# A nanobody against PTS glucose transporter subunit IIA

The target is PTS glucose transporter subunit IIA from Enterocloster.

Target sequence: MLGIFKKKISVCAPFDGRTMDMTEVRDPVFAQLMMGDGCALIPASGDVLAPVSGRVELVAGTGHAICLKTEEGLELMIHYGIDTVKFAGKGFEVKAAVGQQVRVGDLLCHADMDFFKKQGVDLTSPILVLDSNQFAVVNKQLGKDVTAGEPIFSVVRK

Starting nanobody, numbered sequentially along its chain: EVQLVESGGGVVQPGRSLRLSCAASGFTDNAPSFHWVRQAPGKGLEWIGNIMDGGFTVYNPSLKSLVTISRDDSTNTLYLQMNSLRAEDTAIYYCARGRMSDNPRSHLYWGKGTLVTVSS

Predicted starting complex, target first:
């Protein structure tokens, strides 16, 4: 029987921080994996970098969420902080535009961590696969201090 | 006090369209998002998409060509428009809302669901 090997898509940390299990996020929308599987990252740096190479599919008008689509069809969301939509764009300087092609490490957004910390905001940031029926998350790197660009999990097509 | 009530389900023929409604009441804050989720017989929950304050929507990529989510803030009602329905779209459809902004003990709020059966 010929071996079967599925291509893994590496998802990298979009910023310096500490990884955590998605189920530990305080917002049940994320903790119950309602929007999809992945992990969360508590940021230690303000620049938000592309975790995968692909096309920018969606930028929330407030800047708190950005979706990327890889050539394999993986759609990934970076959701910066919890309830950060309520600031109506304050604290975010978005650099990415819908339709833009990016590579891992390209700047997507600058988040003003000092602003959010002064507001008492939970900065835990879910990084999730929007279609867990088609894509499985494997090799999660949980409970670790990571630097931007470091792999935090991989994705395979189911 | 907090309620989500879905309506508009029923039996429809394949190829037809259906619009579901979700009436939301008892919420005292600007909810960041509302969600549509479905559960087909014998399957787990499948997230369809959400709608955020200001009308911004995110969809499950597998479903986004088939559905449209909208809201009417004057009536506090969410809608799910489904087109070209197929037998595999038979499911209980729920609307859901995440926690209230200033309540750390908030839970995910669900409606009772509305059944859609796609059948000849």

All structures and binding changes described here are a computational model's predictions, not experimental observations.

## CDR3 and the neighbouring CDR1 and CDR2 contacts

The first variant, G54D+G98V, outperforms the starting design in silico. In CDR3, G98 only grazes target V29, whereas valine packs against the target loop at both P28 and V29. D54 in CDR2 just reaches target T62, and binder L108 loses target M34. Filling a nonpolar gap at 98 is the likelier source of the gain, though neither swap is tested alone. Both enter the running best.

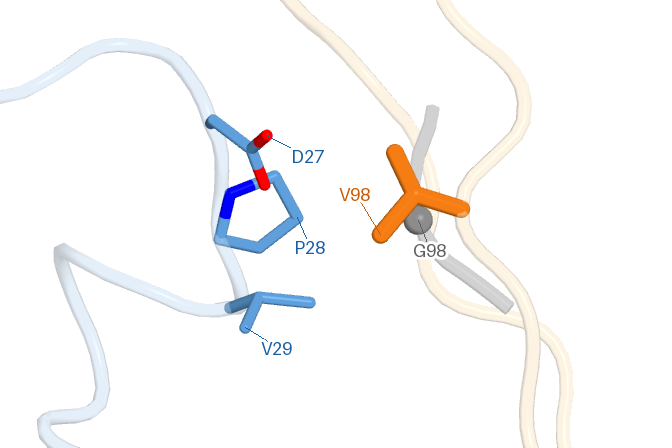
G98V beside target D27, P28 and V29, with the old side chain in gray, the new one in orange and target residues in blue. Only one of the repeated predictions is pictured each time, with dashes for its possible hydrogen bonds; only those that persist from model to model count as bonds in the text.

T57F+M100D+N103Y ranks worse than the running best. In CDR3, D100 trades methionine's glancing contacts with target R26, D27, I82 and D83 for a salt bridge to target K86. The rings find little to do: F57 in CDR2 brushes target L58 as threonine did, and Y103 scarcely reaches target R26. An acid near the target's aspartates may cost more than the bridge returns.

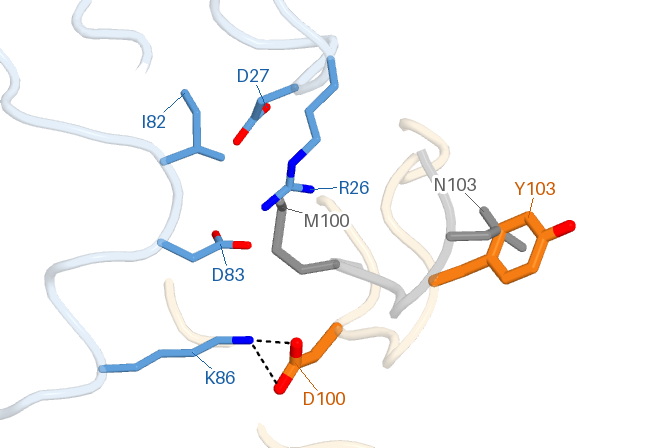
M100D and N103Y with target R26, D27, I82, D83 and K86.

With H35Y+T57P, the modelled interface deteriorates sharply. H35 in CDR1 rests on target V29, M34 and M35, while tyrosine keeps only V29. P57 stays marginal at target L58. Binder V58 loses target L130, although binder D53 gains target V85 and binder D54 hydrogen-bonds to the target backbone at G61 and T62. Tyrosine may fit poorly against the methionines, and proline may distort CDR2.

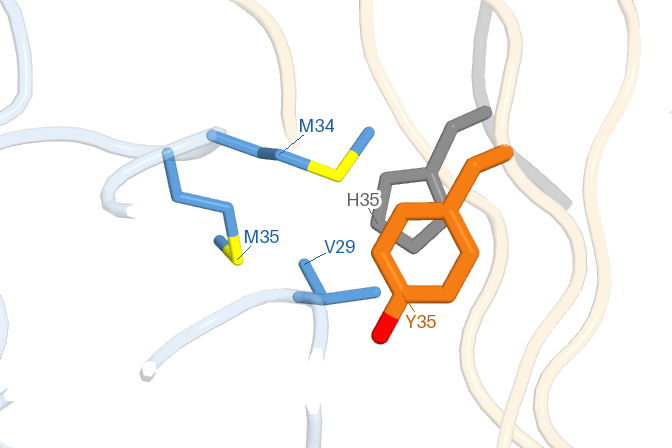
H35Y against target V29, M34 and M35.

V58I+L108Y is predicted to diminish binding greatly. Y108 in CDR3 extends leucine's contact with target P28 to V29 and M34, adding a hydrogen bond to the V29 backbone. However, binder H35 loses both target methionines, and I58 in CDR2 exchanges target M77 for M35. The larger side chains plausibly gain their contacts at the histidine's expense.

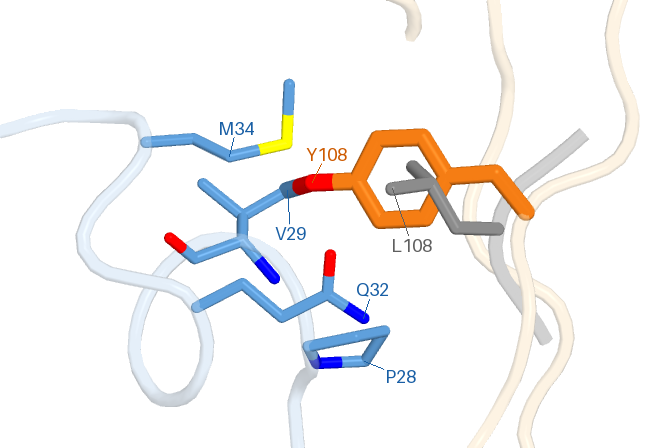
L108Y among target P28, V29, Q32 and M34.

F56L+V98D+S106D underperforms in silico. F56 in CDR2 covers target L58, V59 and A60, and leucine gives up V59. In CDR3, D98 replaces valine's packing with a negative charge close to target D27, while D106 loses serine's hydrogen bond to target R26 and its contact with P28. Repulsion and lost packing probably outweigh the contacts that binder V58 and L108 pick up.

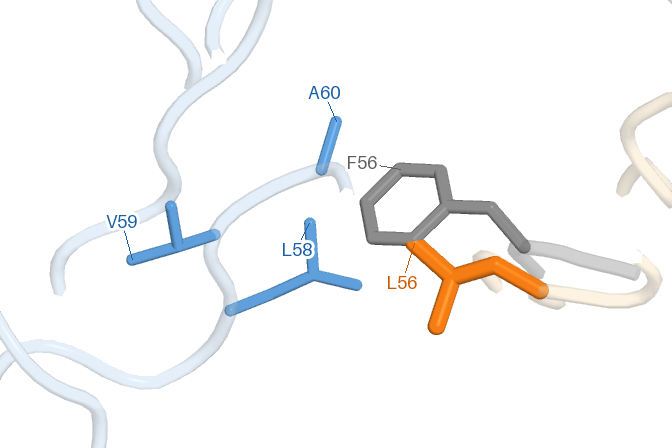
F56L over target L58, V59 and A60.

M100L+P104G+S106Y, all in CDR3, ranks better. Where serine reached target R26 and P28, Y106 spreads across R26, D27, P28 and I82, spanning two target loops. G104 turns proline's faint contact with target R26 into a backbone hydrogen bond, and binder V98 now also meets target D27. L100 has no stable partner. A broad ring and a more flexible backbone could both contribute, and all three swaps join the running best.

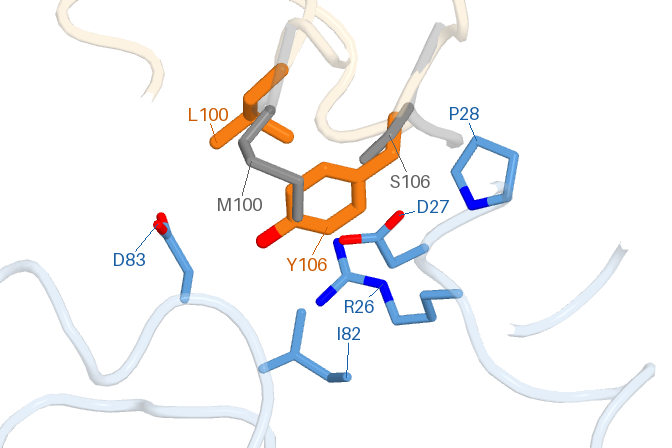
S106Y and M100L near target R26, D27, P28, I82 and D83.

F34Q+L100E leaves predicted binding about the same. Position 34 in CDR1 makes no lasting contact as either residue, and E100 brings a like charge near target D83. Elsewhere, binder P32 gains target D83, binder M52 moves from target V85 to H64, and binder D53 picks up V85, while binder V58 loses target L58. These shifts may cancel out, and neither swap is kept.

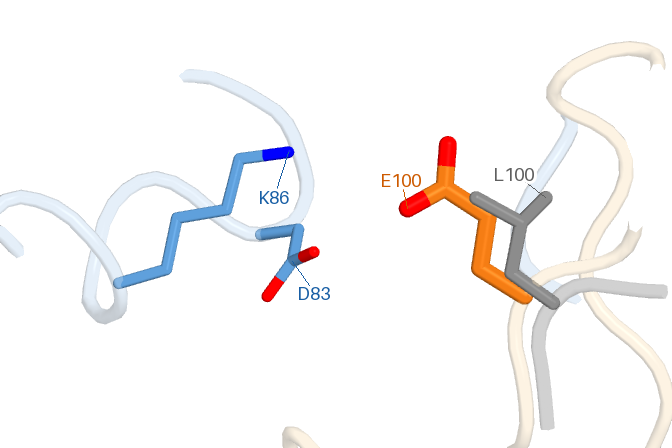
L100E beside target D83 and K86.

P32L+L100E+Y106L ranks far worse. L106 holds target R26 and D27 but loses P28 and I82. In CDR1, L32 gives up proline's packing on target V85 and only skims D83. Further away, binder H35 loses target M35, and framework E46 loses its hydrogen bond to target N133. E100 has no steady partner and was tolerated in the previous variant, so suspicion falls on the two leucines.

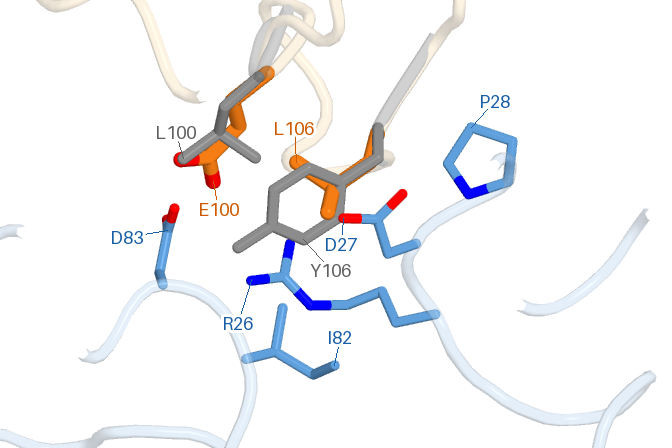
Y106L and L100E with target R26, D27, P28, I82 and D83.

D54N+Y106R is predicted to diminish binding. Arginine preserves the packing on target D27, P28 and I82 and adds a salt bridge to D83, but it also puts a positive charge beside target R26. Binder V98 loses target D27 and V29, while N54 remains peripheral near target T62. With both charges on this target surface, a neutral ring may be the easier fit.

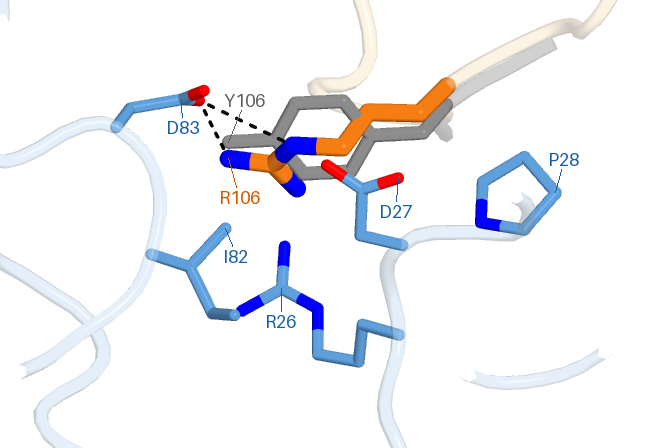
Y106R among target R26, D27, P28, I82 and D83.

## The target's strands and flanking loops

H35M+V58W underperforms by a wide margin in silico. Methionine at binder position 35 keeps target V29 and M34 but misses target M35. Tryptophan at 58 reaches that residue and retains target M77, yet gives up valine's contacts with target L58 and L130. A new hydrogen bond from binder Y106 to target D83 does not compensate. Shape seems to matter more here than added hydrophobic surface.

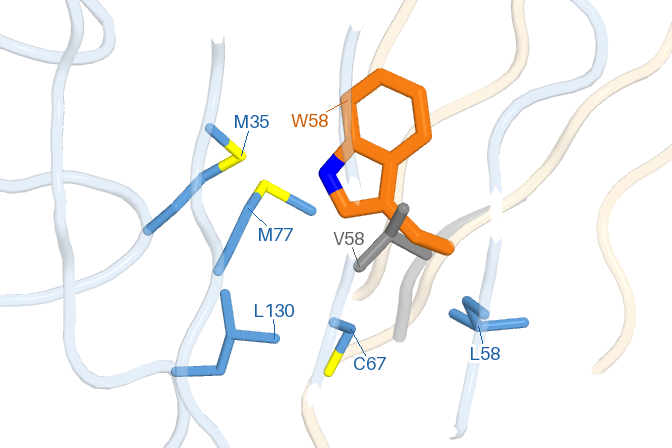
V58W against target M35, L58, C67, M77 and L130.

With M52W+D53I in CDR2, the modelled interface improves. M52 packed only on target V85. Tryptophan keeps that contact, extends over target H64, A65 and M77, and hydrogen-bonds to H64. I53 merely brushes target V85, where aspartate had no steady partner, and binder D54 settles onto target T62. The indole, a large flat surface with a hydrogen-bond donor, looks like the main contributor, although the pair is never separated. Both swaps pass into the running best.

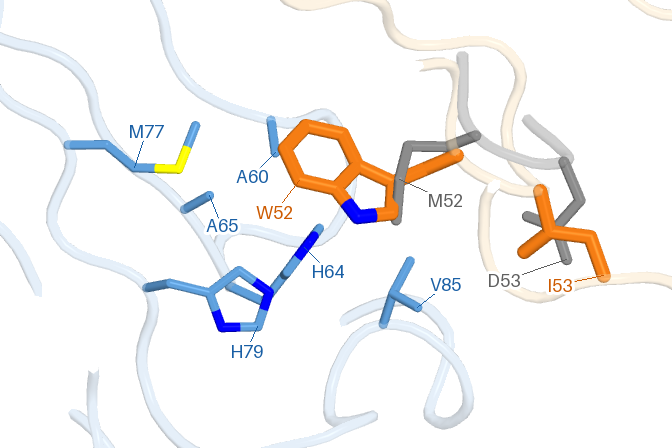
M52W and D53I with target A60, H64, A65, M77, H79 and V85.

F56Y+Y106H ranks far worse than this new running best. Both positions stay aromatic, but both footprints shrink. Y56 keeps target A60 and loses L58 and V59, while H106 keeps target R26 and D27 and loses P28 and I82. The added hydroxyl may push the ring at 56 off the nonpolar strand, and histidine may be too small to span both loops.

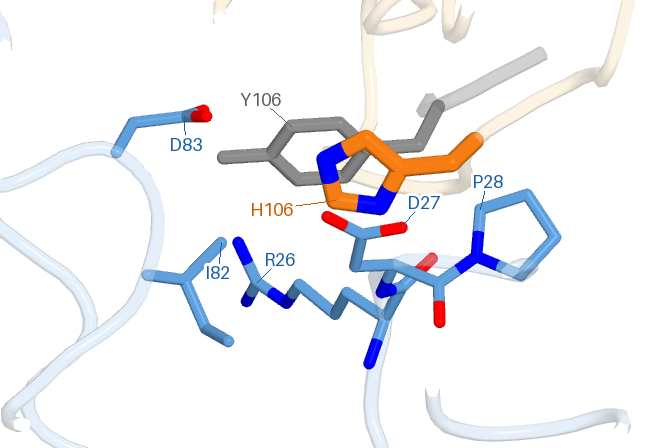
Y106H near target R26, D27, P28, I82 and D83.

D54P+F56Y+Y106R is predicted to diminish binding severely. In the running best, these positions touch target T62, the stretch from L58 to A60, and the loops around P28 and I82. The variant cannot be placed reliably on the target, so there are no new contacts to explain the result.

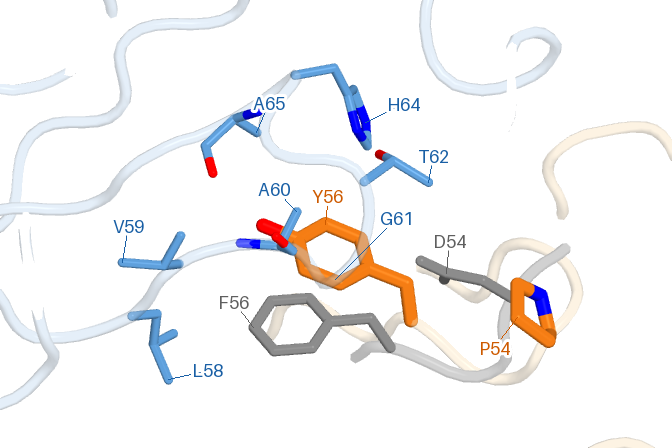
F56Y and D54P laid onto the earlier design's pose, beside target L58 to T62, H64 and A65.

For D54Q+V98Y, the modelled interface deteriorates. Q54 packs against target T62 as aspartate did. Y98 forms a hydrogen bond to target D83 but abandons valine's seat on D27, P28 and V29. Meanwhile, binder F56 slips from target L58, V59 and A60 to G61. The ring at 98 may be too large for that seat, though either swap could be moving F56.

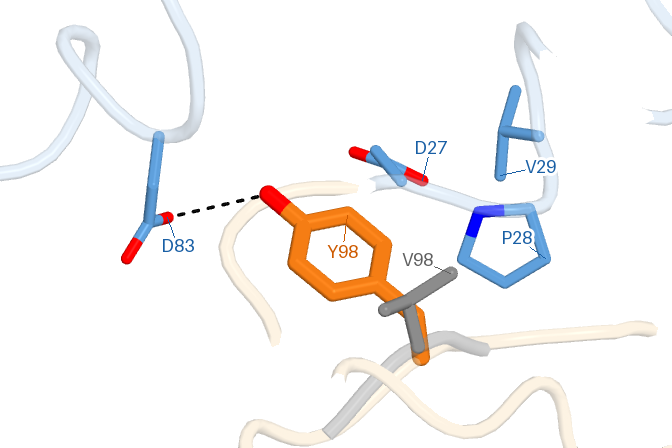
V98Y with target D27, P28, V29 and D83.

D54S+F56Y+Y106N substantially underperforms in silico. Neither S54 nor Y56 holds a stable contact, so their packing on target T62 and L58 to A60 disappears. N106 hydrogen-bonds to target D27 and D83 but packs only against D27, and binder V98 loses target D27 and P28. The new polar bonds appear to be a poor exchange for so much packing.

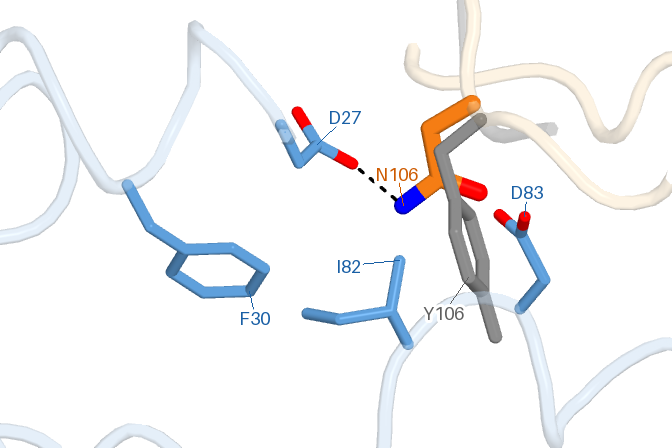
Y106N beside target D27, F30, I82 and D83, with the old binder laid onto the new pose.

N50Y+V58F+Y106N ranks far worse, and the nanobody shifts on the target. In CDR2, N50 only grazed target M35, whereas Y50 hydrogen-bonds to target H64, and binder W52 loses its own bond there. F58 gains target A60 and A65 but leaves L130, and N106 retains only target P28. Binder H35 also loses target M35. Extra bulk in CDR2 may force the shift while the CDR3 contact thins.

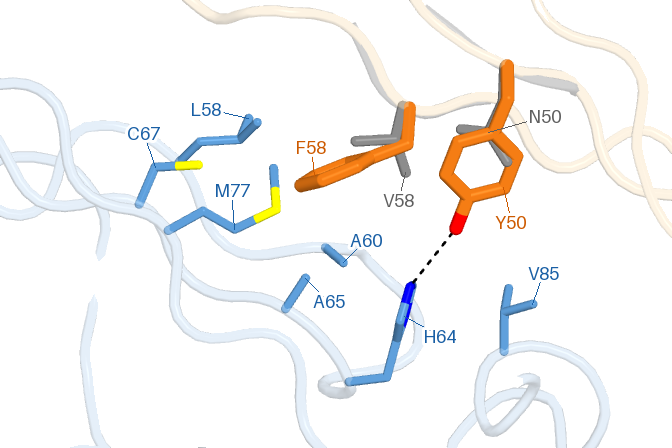
V58F and N50Y near target L58, A60, H64, A65 and M77, with the old binder laid onto the new pose.

With H35M+W52L, the modelled interface deteriorates markedly. Leucine at 52 touches only target V85, forfeiting tryptophan's hydrogen bond and its packing on H64, A65 and M77. Methionine at binder position 35 again misses target M35, although binder N50 now reaches it. Either loss could account for the decline.

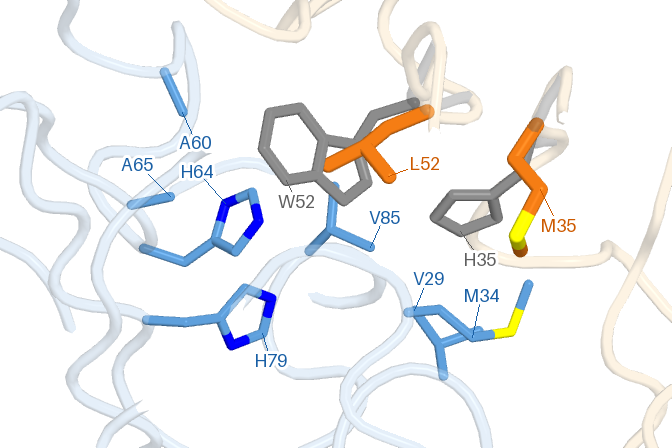
W52L and H35M with target V29, M34, H64, A65 and V85.

P32L+Y106L is predicted to diminish binding greatly. L32 packs on target D83 and V85, which proline only skims in the running best, but L106 again lets go of target P28 and I82. Binder W52 gains target H79 while losing A65 and the hydrogen bond to H64, and binder E46 parts from target N133. The pair thus fares badly without L100E too, though its members' effects remain entangled.

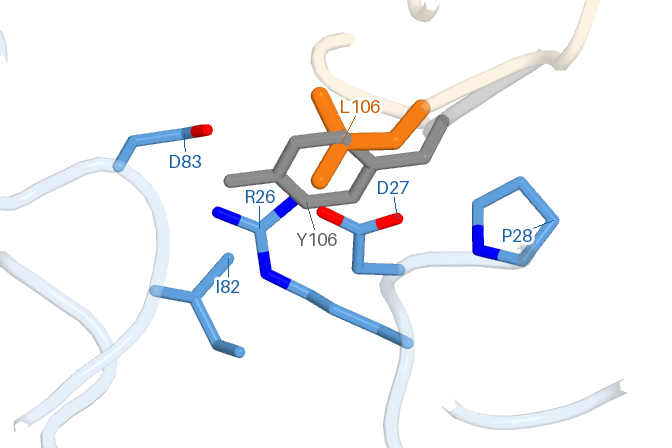
Y106L against target R26, D27, P28, I82 and D83.

## The whole interface

The overall best design carries M52W+D53I+G54D+G98V+M100L+P104G+S106Y. It ranks far better than the start, and its interface is predicted with confidence.

Final sequence: EVQLVESGGGVVQPGRSLRLSCAASGFTDNAPSFHWVRQAPGKGLEWIGNIWIDGFTVYNPSLKSLVTISRDDSTNTLYLQMNSLRAEDTAIYYCARVRLSDNGRYHLYWGKGTLVTVSS

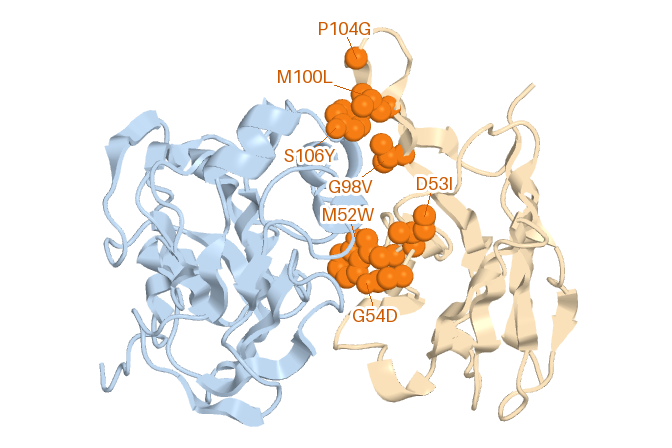
The final complex, with the target in pale blue, the binder in pale orange and side chains that differ from the start as orange spheres.

Because every variant combines swaps, preferences at single positions are inferences. Around target M34, M35 and L130, the predictions favor keeping the original binder residues: H35, V58 and framework W47 and W110. Every variant that replaces H35 or enlarges V58 ranks far worse. Binder E46, P61 and S62, never swapped, add contacts along the target loop from L130 to Q134.

On the target's strands and around its H64, the predictions favor aromatic CDR2 residues: tryptophan at 52 for broad packing plus a hydrogen bond, and phenylalanine at 56 over leucine or tyrosine. On the target loop from R26 to V29, they favor a compact nonpolar valine at binder position 98, glycine at 104 with its backbone bond, and tyrosine at 106 reaching across to target I82. Binder positions 53 and 100 make little direct contact, and D54 touches only target T62.

The changes to avoid, on these predictions, are an acid at binder position 98, a charged or smaller residue at 106, and extra bulk or new hydrogen bonds that come at the cost of existing packing.